A threonine on a loop of a cupin domain protein from Gimesia sits amid the side chains of a designed nanobody, which we follow here one edit at a time. Nothing is measured: the structures and the effects on binding are all computed predictions.

The target: MTDEPEPLKDASHLYEVERTEYHAQRPGFRIIELQISPTQNVPWHFHSQIQDTFYVIEGVLKIYLQDPQEEITLNAGETYSVQPRRPHLVTNAATSSTTFLVLQGIGEYDFVPLNEEAH

The starting nanobody: QVQLVESGGGVVQAGGSLRLSCAASGSGVRIIAMAWYRQAPGNVRRLVAAIKPFFDEANYEDSVRGRFTISRDNAENTVSLQMNSLKPEDTAIYYCNVNVTFPDFGRSYDSWGQGTQVTVSS

Numbering runs sequentially along each chain and follows no antibody scheme. The threonine is target T39. At the start, binder A33 and N99 rest against it, and binder N97 hydrogen-bonds to it. The nanobody's CDR2 loop lays F54 and F55 near target Y64, while its CDR3 runs alongside target L14 and E16. Every edit is to the binder, and each mutant is built from the running best and compared with it.

How does the E57D mutant fare against the target, compared with the starting design?

Result: It is predicted to fare about equally. In CDR2, E57 has no steady partner at this stage. The shorter aspartate forms a salt bridge with target K62 and a hydrogen bond with target Y64, yet these bring no clear benefit, for reasons the contacts don't reveal. E57 stays.

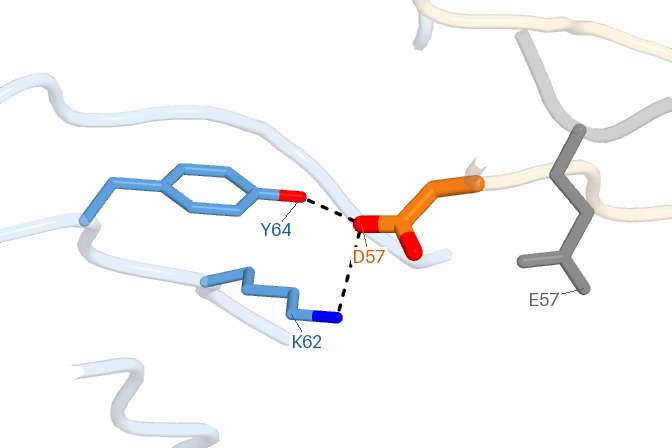
E57D beside target K62 and Y64, with the old side chain in gray, the new one in orange and target residues in blue. Throughout, dashed lines are the polar contacts of just the one model drawn; a bond that most other predictions lack is treated as absent in the text.

Is D110N positive, negative or null for affinity?

Result: Positive, by prediction. D110, in CDR3, hydrogen-bonds to target Q40 and, through its backbone, to target E16, which puts like charges close together. Asparagine has nearly the same shape without the charge. It keeps those bonds and adds one to target T39, while binder N99 gains a bond to the T39 backbone. Less repulsion and better hydrogen bonding probably both help. D110N joins the running best.

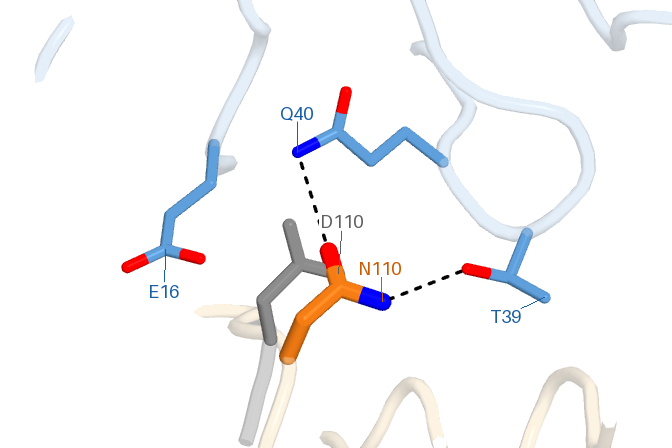
D110N with target E16, T39 and Q40.

Is binding to the target enhanced in the F55V mutant?

Result: No, predicted binding is diminished. The ring of F55, in CDR2, lies against target Y64 and L89. Valine reaches only Y64, and a hydrogen bond that binder E57 now makes to that tyrosine disappears too. A short, branched side chain seems to give up coverage while offering nothing in return. F55 stays.

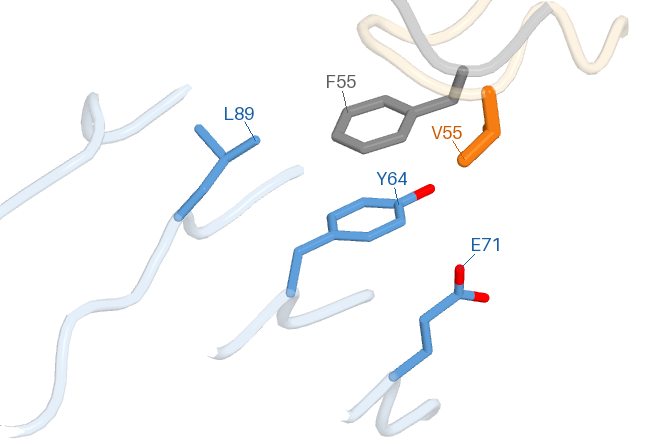
F55V with target Y64, E71 and L89.

Does the K52T mutant lose or gain affinity relative to the running best?

Result: Neither gain nor loss is predicted. K52, in CDR2, donates a hydrogen bond to the backbone of target N92, whereas threonine finds no lasting partner. The bond from binder E57 to target Y64 also goes, but binder P53 and F54 settle against target T91 and W44, respectively, which may compensate. The edit is not kept.

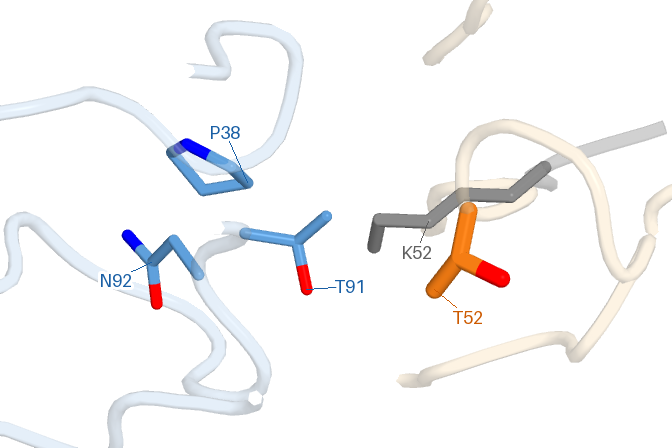
K52T with target P38, T91 and N92.

Is the N97G mutant likely to gain or lose affinity for the target?

Result: It is expected to lose a great deal. Glycine removes the CDR3 amide that hydrogen-bonds to target T39, and it also makes the backbone more flexible. Either could matter, but the mutant cannot be placed reliably on the target, so its contacts are unknown. N97 stays.

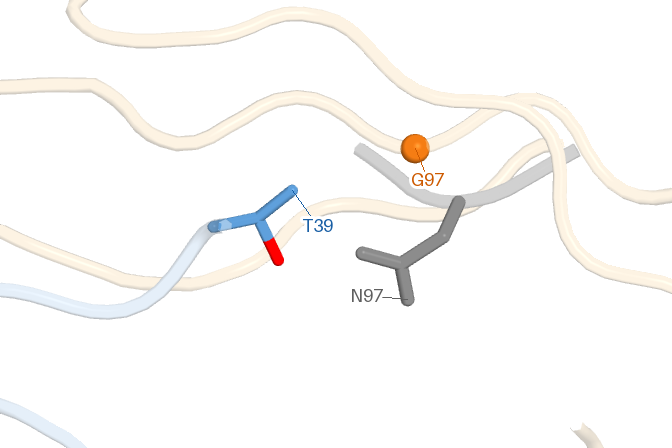
N97G with target T39.

So if we introduce F55Y, does binding go down?

Result: No, predicted binding holds steady. Tyrosine covers target Y64 and L89 just as phenylalanine does, and its hydroxyl finds no steady partner. Elsewhere, some packing is gained and binder N99 loses its bond to the target T39 backbone, with little net effect. The running best keeps F55.

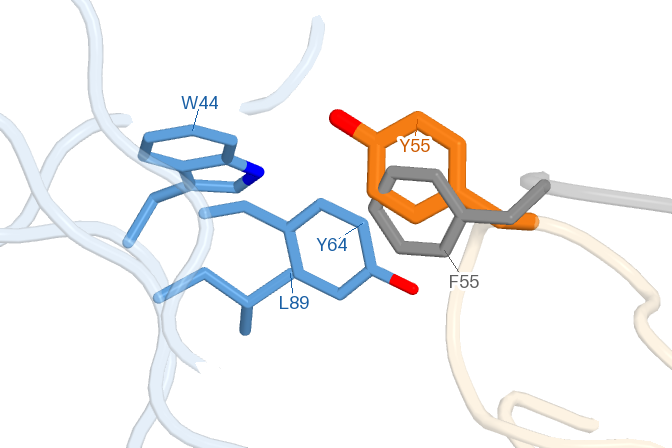
F55Y with target W44, Y64 and L89.

How does the F54R mutant fare compared with the running best?

Result: It is predicted to fare better. By now F54, in CDR2, only grazes target E116. Arginine lies against that glutamate, forms a salt bridge with it, and hydrogen-bonds to the backbone of target E116 and H119. Binder R30 also picks up a salt bridge with target E117. A long, positive side chain plausibly suits this acidic tail better than a neutral ring. F54R is carried forward.

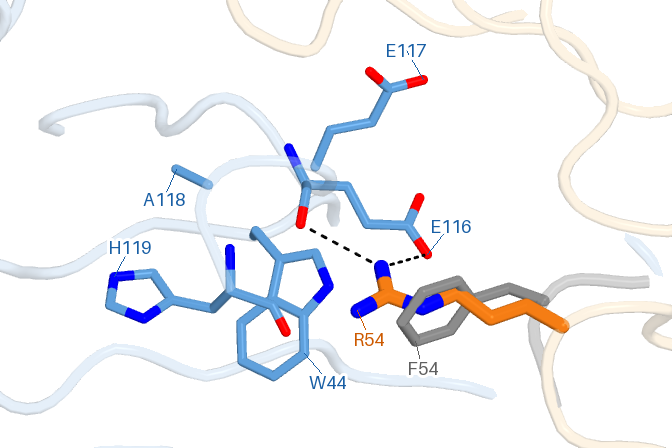
F54R with target W44, E116, E117, A118 and H119.

Would you rate A35L as positive, negative or null for affinity?

Result: Strongly negative, by prediction. A35, in CDR1, sits just within reach of target T39. With leucine there, no trustworthy arrangement of the complex emerges. The larger side chain may crowd the threonine's loop or the binder's own neighboring residues, though that is only an inference. A35 stays.

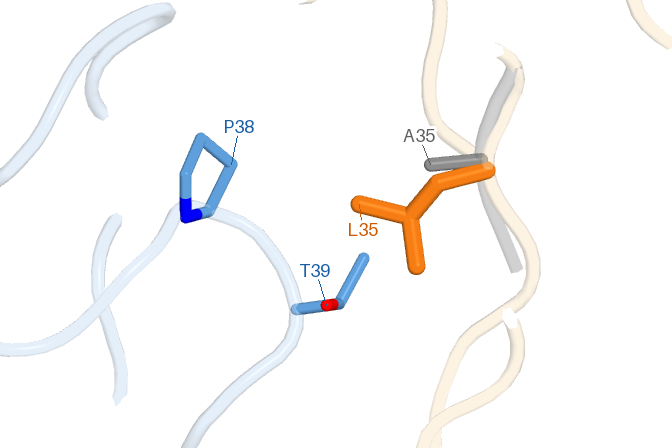
A35L laid onto the earlier design's pose, with target P38 and T39.

Does the T101R mutant enhance binding to the target?

Result: Yes, computed binding is enhanced. T101, in CDR3, makes no consistent contact with the target. Arginine stretches out to lie against target P43 and E116, hydrogen-bond to the L114 backbone and form a salt bridge with E116. Both its length and its charged tip appear useful here. T101R enters the running best.

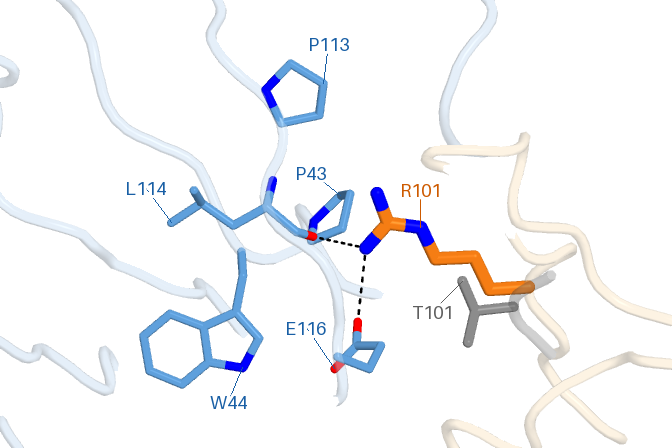
T101R with target P43, W44, P113, L114 and E116.

Can you tell whether the R101L mutant loses or gains affinity?

Result: It loses predicted affinity. Leucine merely brushes target E116, giving up the salt bridge, the bond to target L114 and the packing against target P43. Binder F105 also comes away from target P5 and P113. Together with the threonine comparison, this suggests that the position rewards reach and positive charge, which hydrophobic bulk does not replace. R101 stays.

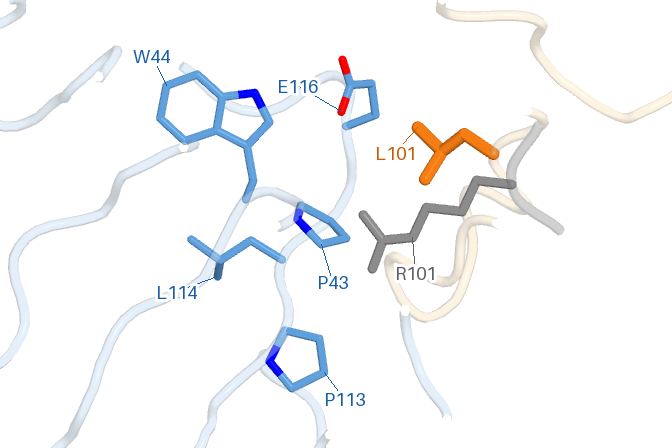
R101L with target P43, W44, P113, L114 and E116.

Made on the current running best, is E57D likely to gain or lose affinity?

Result: Likely neither; predicted affinity holds. This time E57 has the salt bridge to target K62 and the hydrogen bond to target Y64, while aspartate hardly reaches either. However, E57 also sits near the like charge of target E71, so shortening it may shed repulsion along with attraction. The same edit can give different contacts as the rest of a design changes. E57 stays.

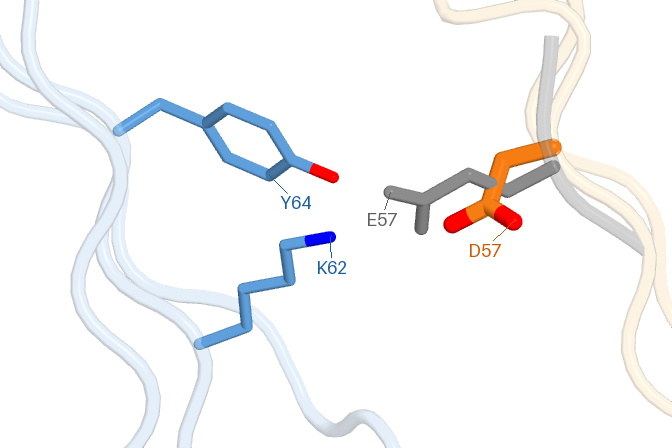
E57D with target K62 and Y64.

If we introduce N110A, does binding go down?

Result: Yes, it is predicted to drop. Alanine retains the backbone hydrogen bond to target E16 but cannot make the side-chain bonds to target T39 and Q40. Since alanine and asparagine are both neutral, the amide appears to contribute something beyond avoiding a negative charge. N110 stays.

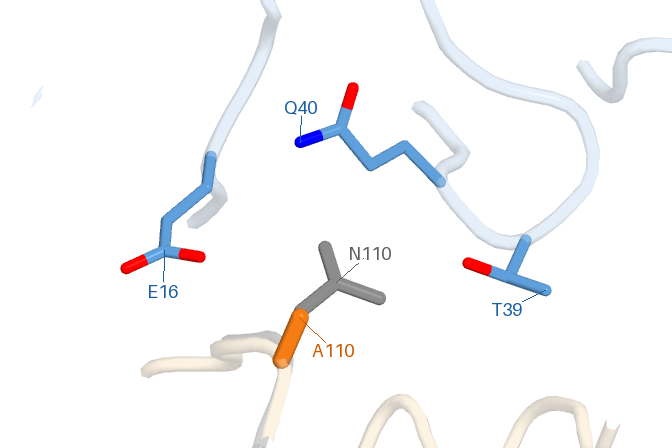
N110A with target E16, T39 and Q40.

How does the N99Q mutant fare against the target?

Result: Far worse, in the prediction. N99, in CDR3, nestles against target T39 and hydrogen-bonds to its backbone. Glutamine carries the same amide one carbon farther out and bonds to target N41 instead. Binder N110 also loses its bond to target Q40 while gaining one to the T39 backbone. This network seems to depend on exact side-chain length. N99 stays.

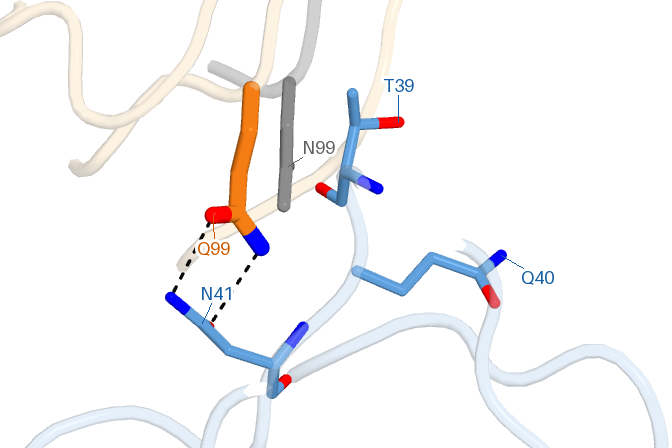
N99Q with target T39, Q40 and N41.

How does S108V rate for affinity: positive, negative or null?

Result: Negative by a large predicted margin. S108, in CDR3, pairs backbone to backbone with target L14 and E16. Valine adds packing against target Y15 and P43 but keeps only the L14 pairing. Meanwhile, binder R101 leaves target P43, and binder N110 loses target Q40. The branched side chain may win its contacts by displacing more valuable ones. S108 stays.

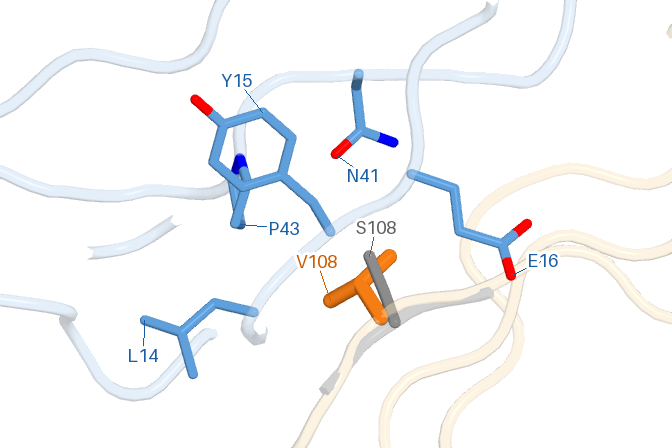
S108V with target L14, Y15, E16, N41 and P43.

Is binding enhanced by R107M?

Result: No, it is expected to be diminished. R107, in CDR3, hydrogen-bonds to the backbone of target H13, lies along target L14 and forms a salt bridge with target E16. Methionine is long but uncharged, and only skims H13 and L14. Binder F105 also loses its packing against target P5, P113 and L114, so the arginine may help hold this part of the loop in place. R107 stays.

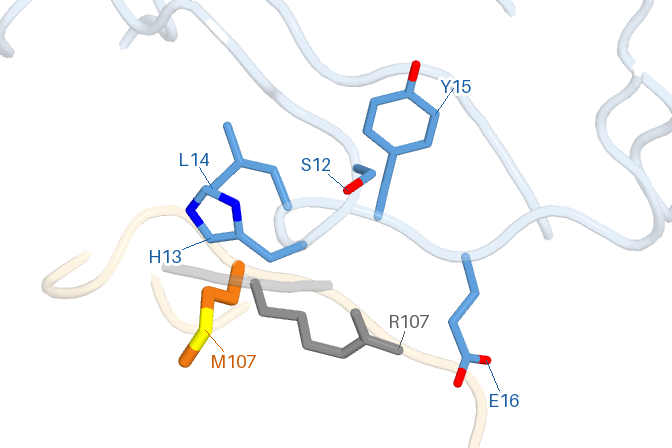
R107M with target S12, H13, L14, Y15 and E16.

Relative to the running best, does the R30K mutant lose or gain affinity?

Result: Neither, by prediction. R30, in CDR1, leans on target E116 and forms a salt bridge with target E117. Lysine makes only glancing contact with E117. Perhaps a positive charge nearby is enough, or perhaps this salt bridge contributes little. R30 stays.

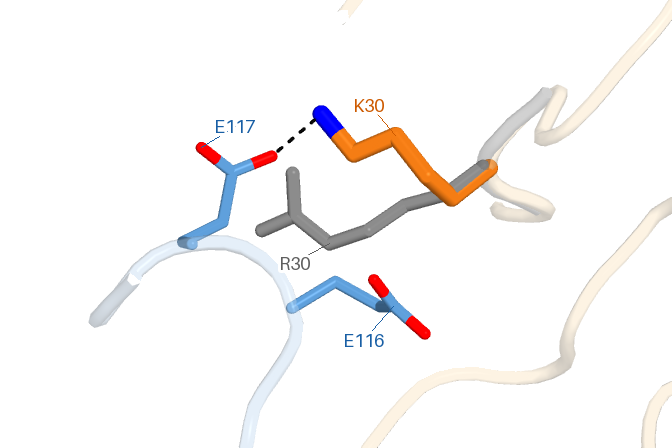
R30K with target E116 and E117.

Should we expect the F55N mutant to gain or lose affinity?

Result: Likely neither; modelled affinity holds. Asparagine gives up the ring's packing against target Y64 and L89 but hydrogen-bonds to Y64. Binder R54 now rests on that tyrosine too, and binder E57 is no longer close to target E71. A ring is therefore not required: asparagine seems to make up for the lost packing in a way valine does not. F55 stays.

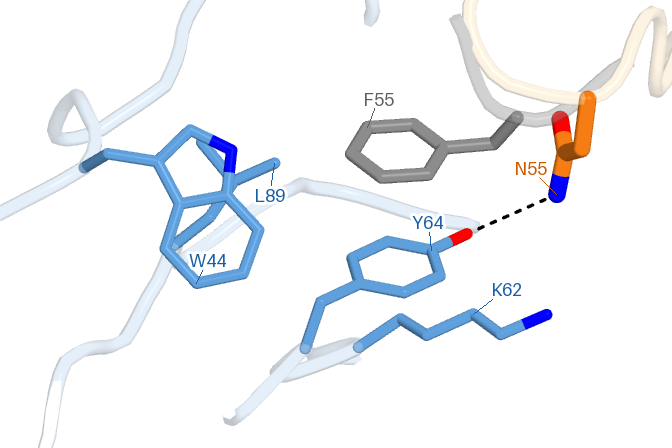
F55N with target W44, K62, Y64 and L89.

The best design overall carries D110N, F54R and T101R. It is predicted to bind far better than the start, and its interface is modelled with confidence.

Its sequence: QVQLVESGGGVVQAGGSLRLSCAASGSGVRIIAMAWYRQAPGNVRRLVAAIKPRFDEANYEDSVRGRFTISRDNAENTVSLQMNSLKPEDTAIYYCNVNVRFPDFGRSYNSWGQGTQVTVSS

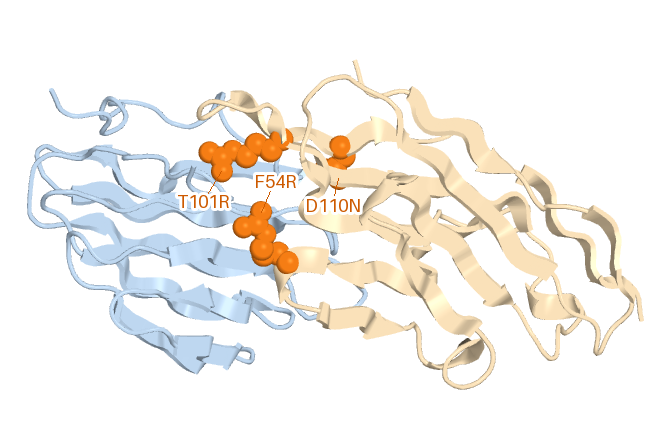
The whole final complex, with the target in pale blue, the binder in pale orange and the side chains that differ from the start as orange spheres.

So what does this target want from a binder? Around target T39 and Q40, the predictions favor compact, neutral hydrogen bonders, namely asparagines at binder positions 97, 99 and 110, with a small alanine at 35. Along target H13 to E16, they favor arginine at 107 and a serine at 108 that leaves the backbone pairing intact. Facing the acidic tail around target E116, they favor arginines at 54 and 101. In the final model, R101 holds the salt bridge to E116 while R54 bonds to its backbone.

Binder positions 30, 52 and 57 tolerate the replacements tried, and 55 does about equally well with an aromatic ring or asparagine, though worse with valine. The predictions disfavor a negative charge at 110 beside target E16, removing the amide there, and trading the arginines at 101 or 107 for hydrophobic residues. Above all, they warn against stripping the side chain from 97 or adding length or bulk at 35, 99 or 108.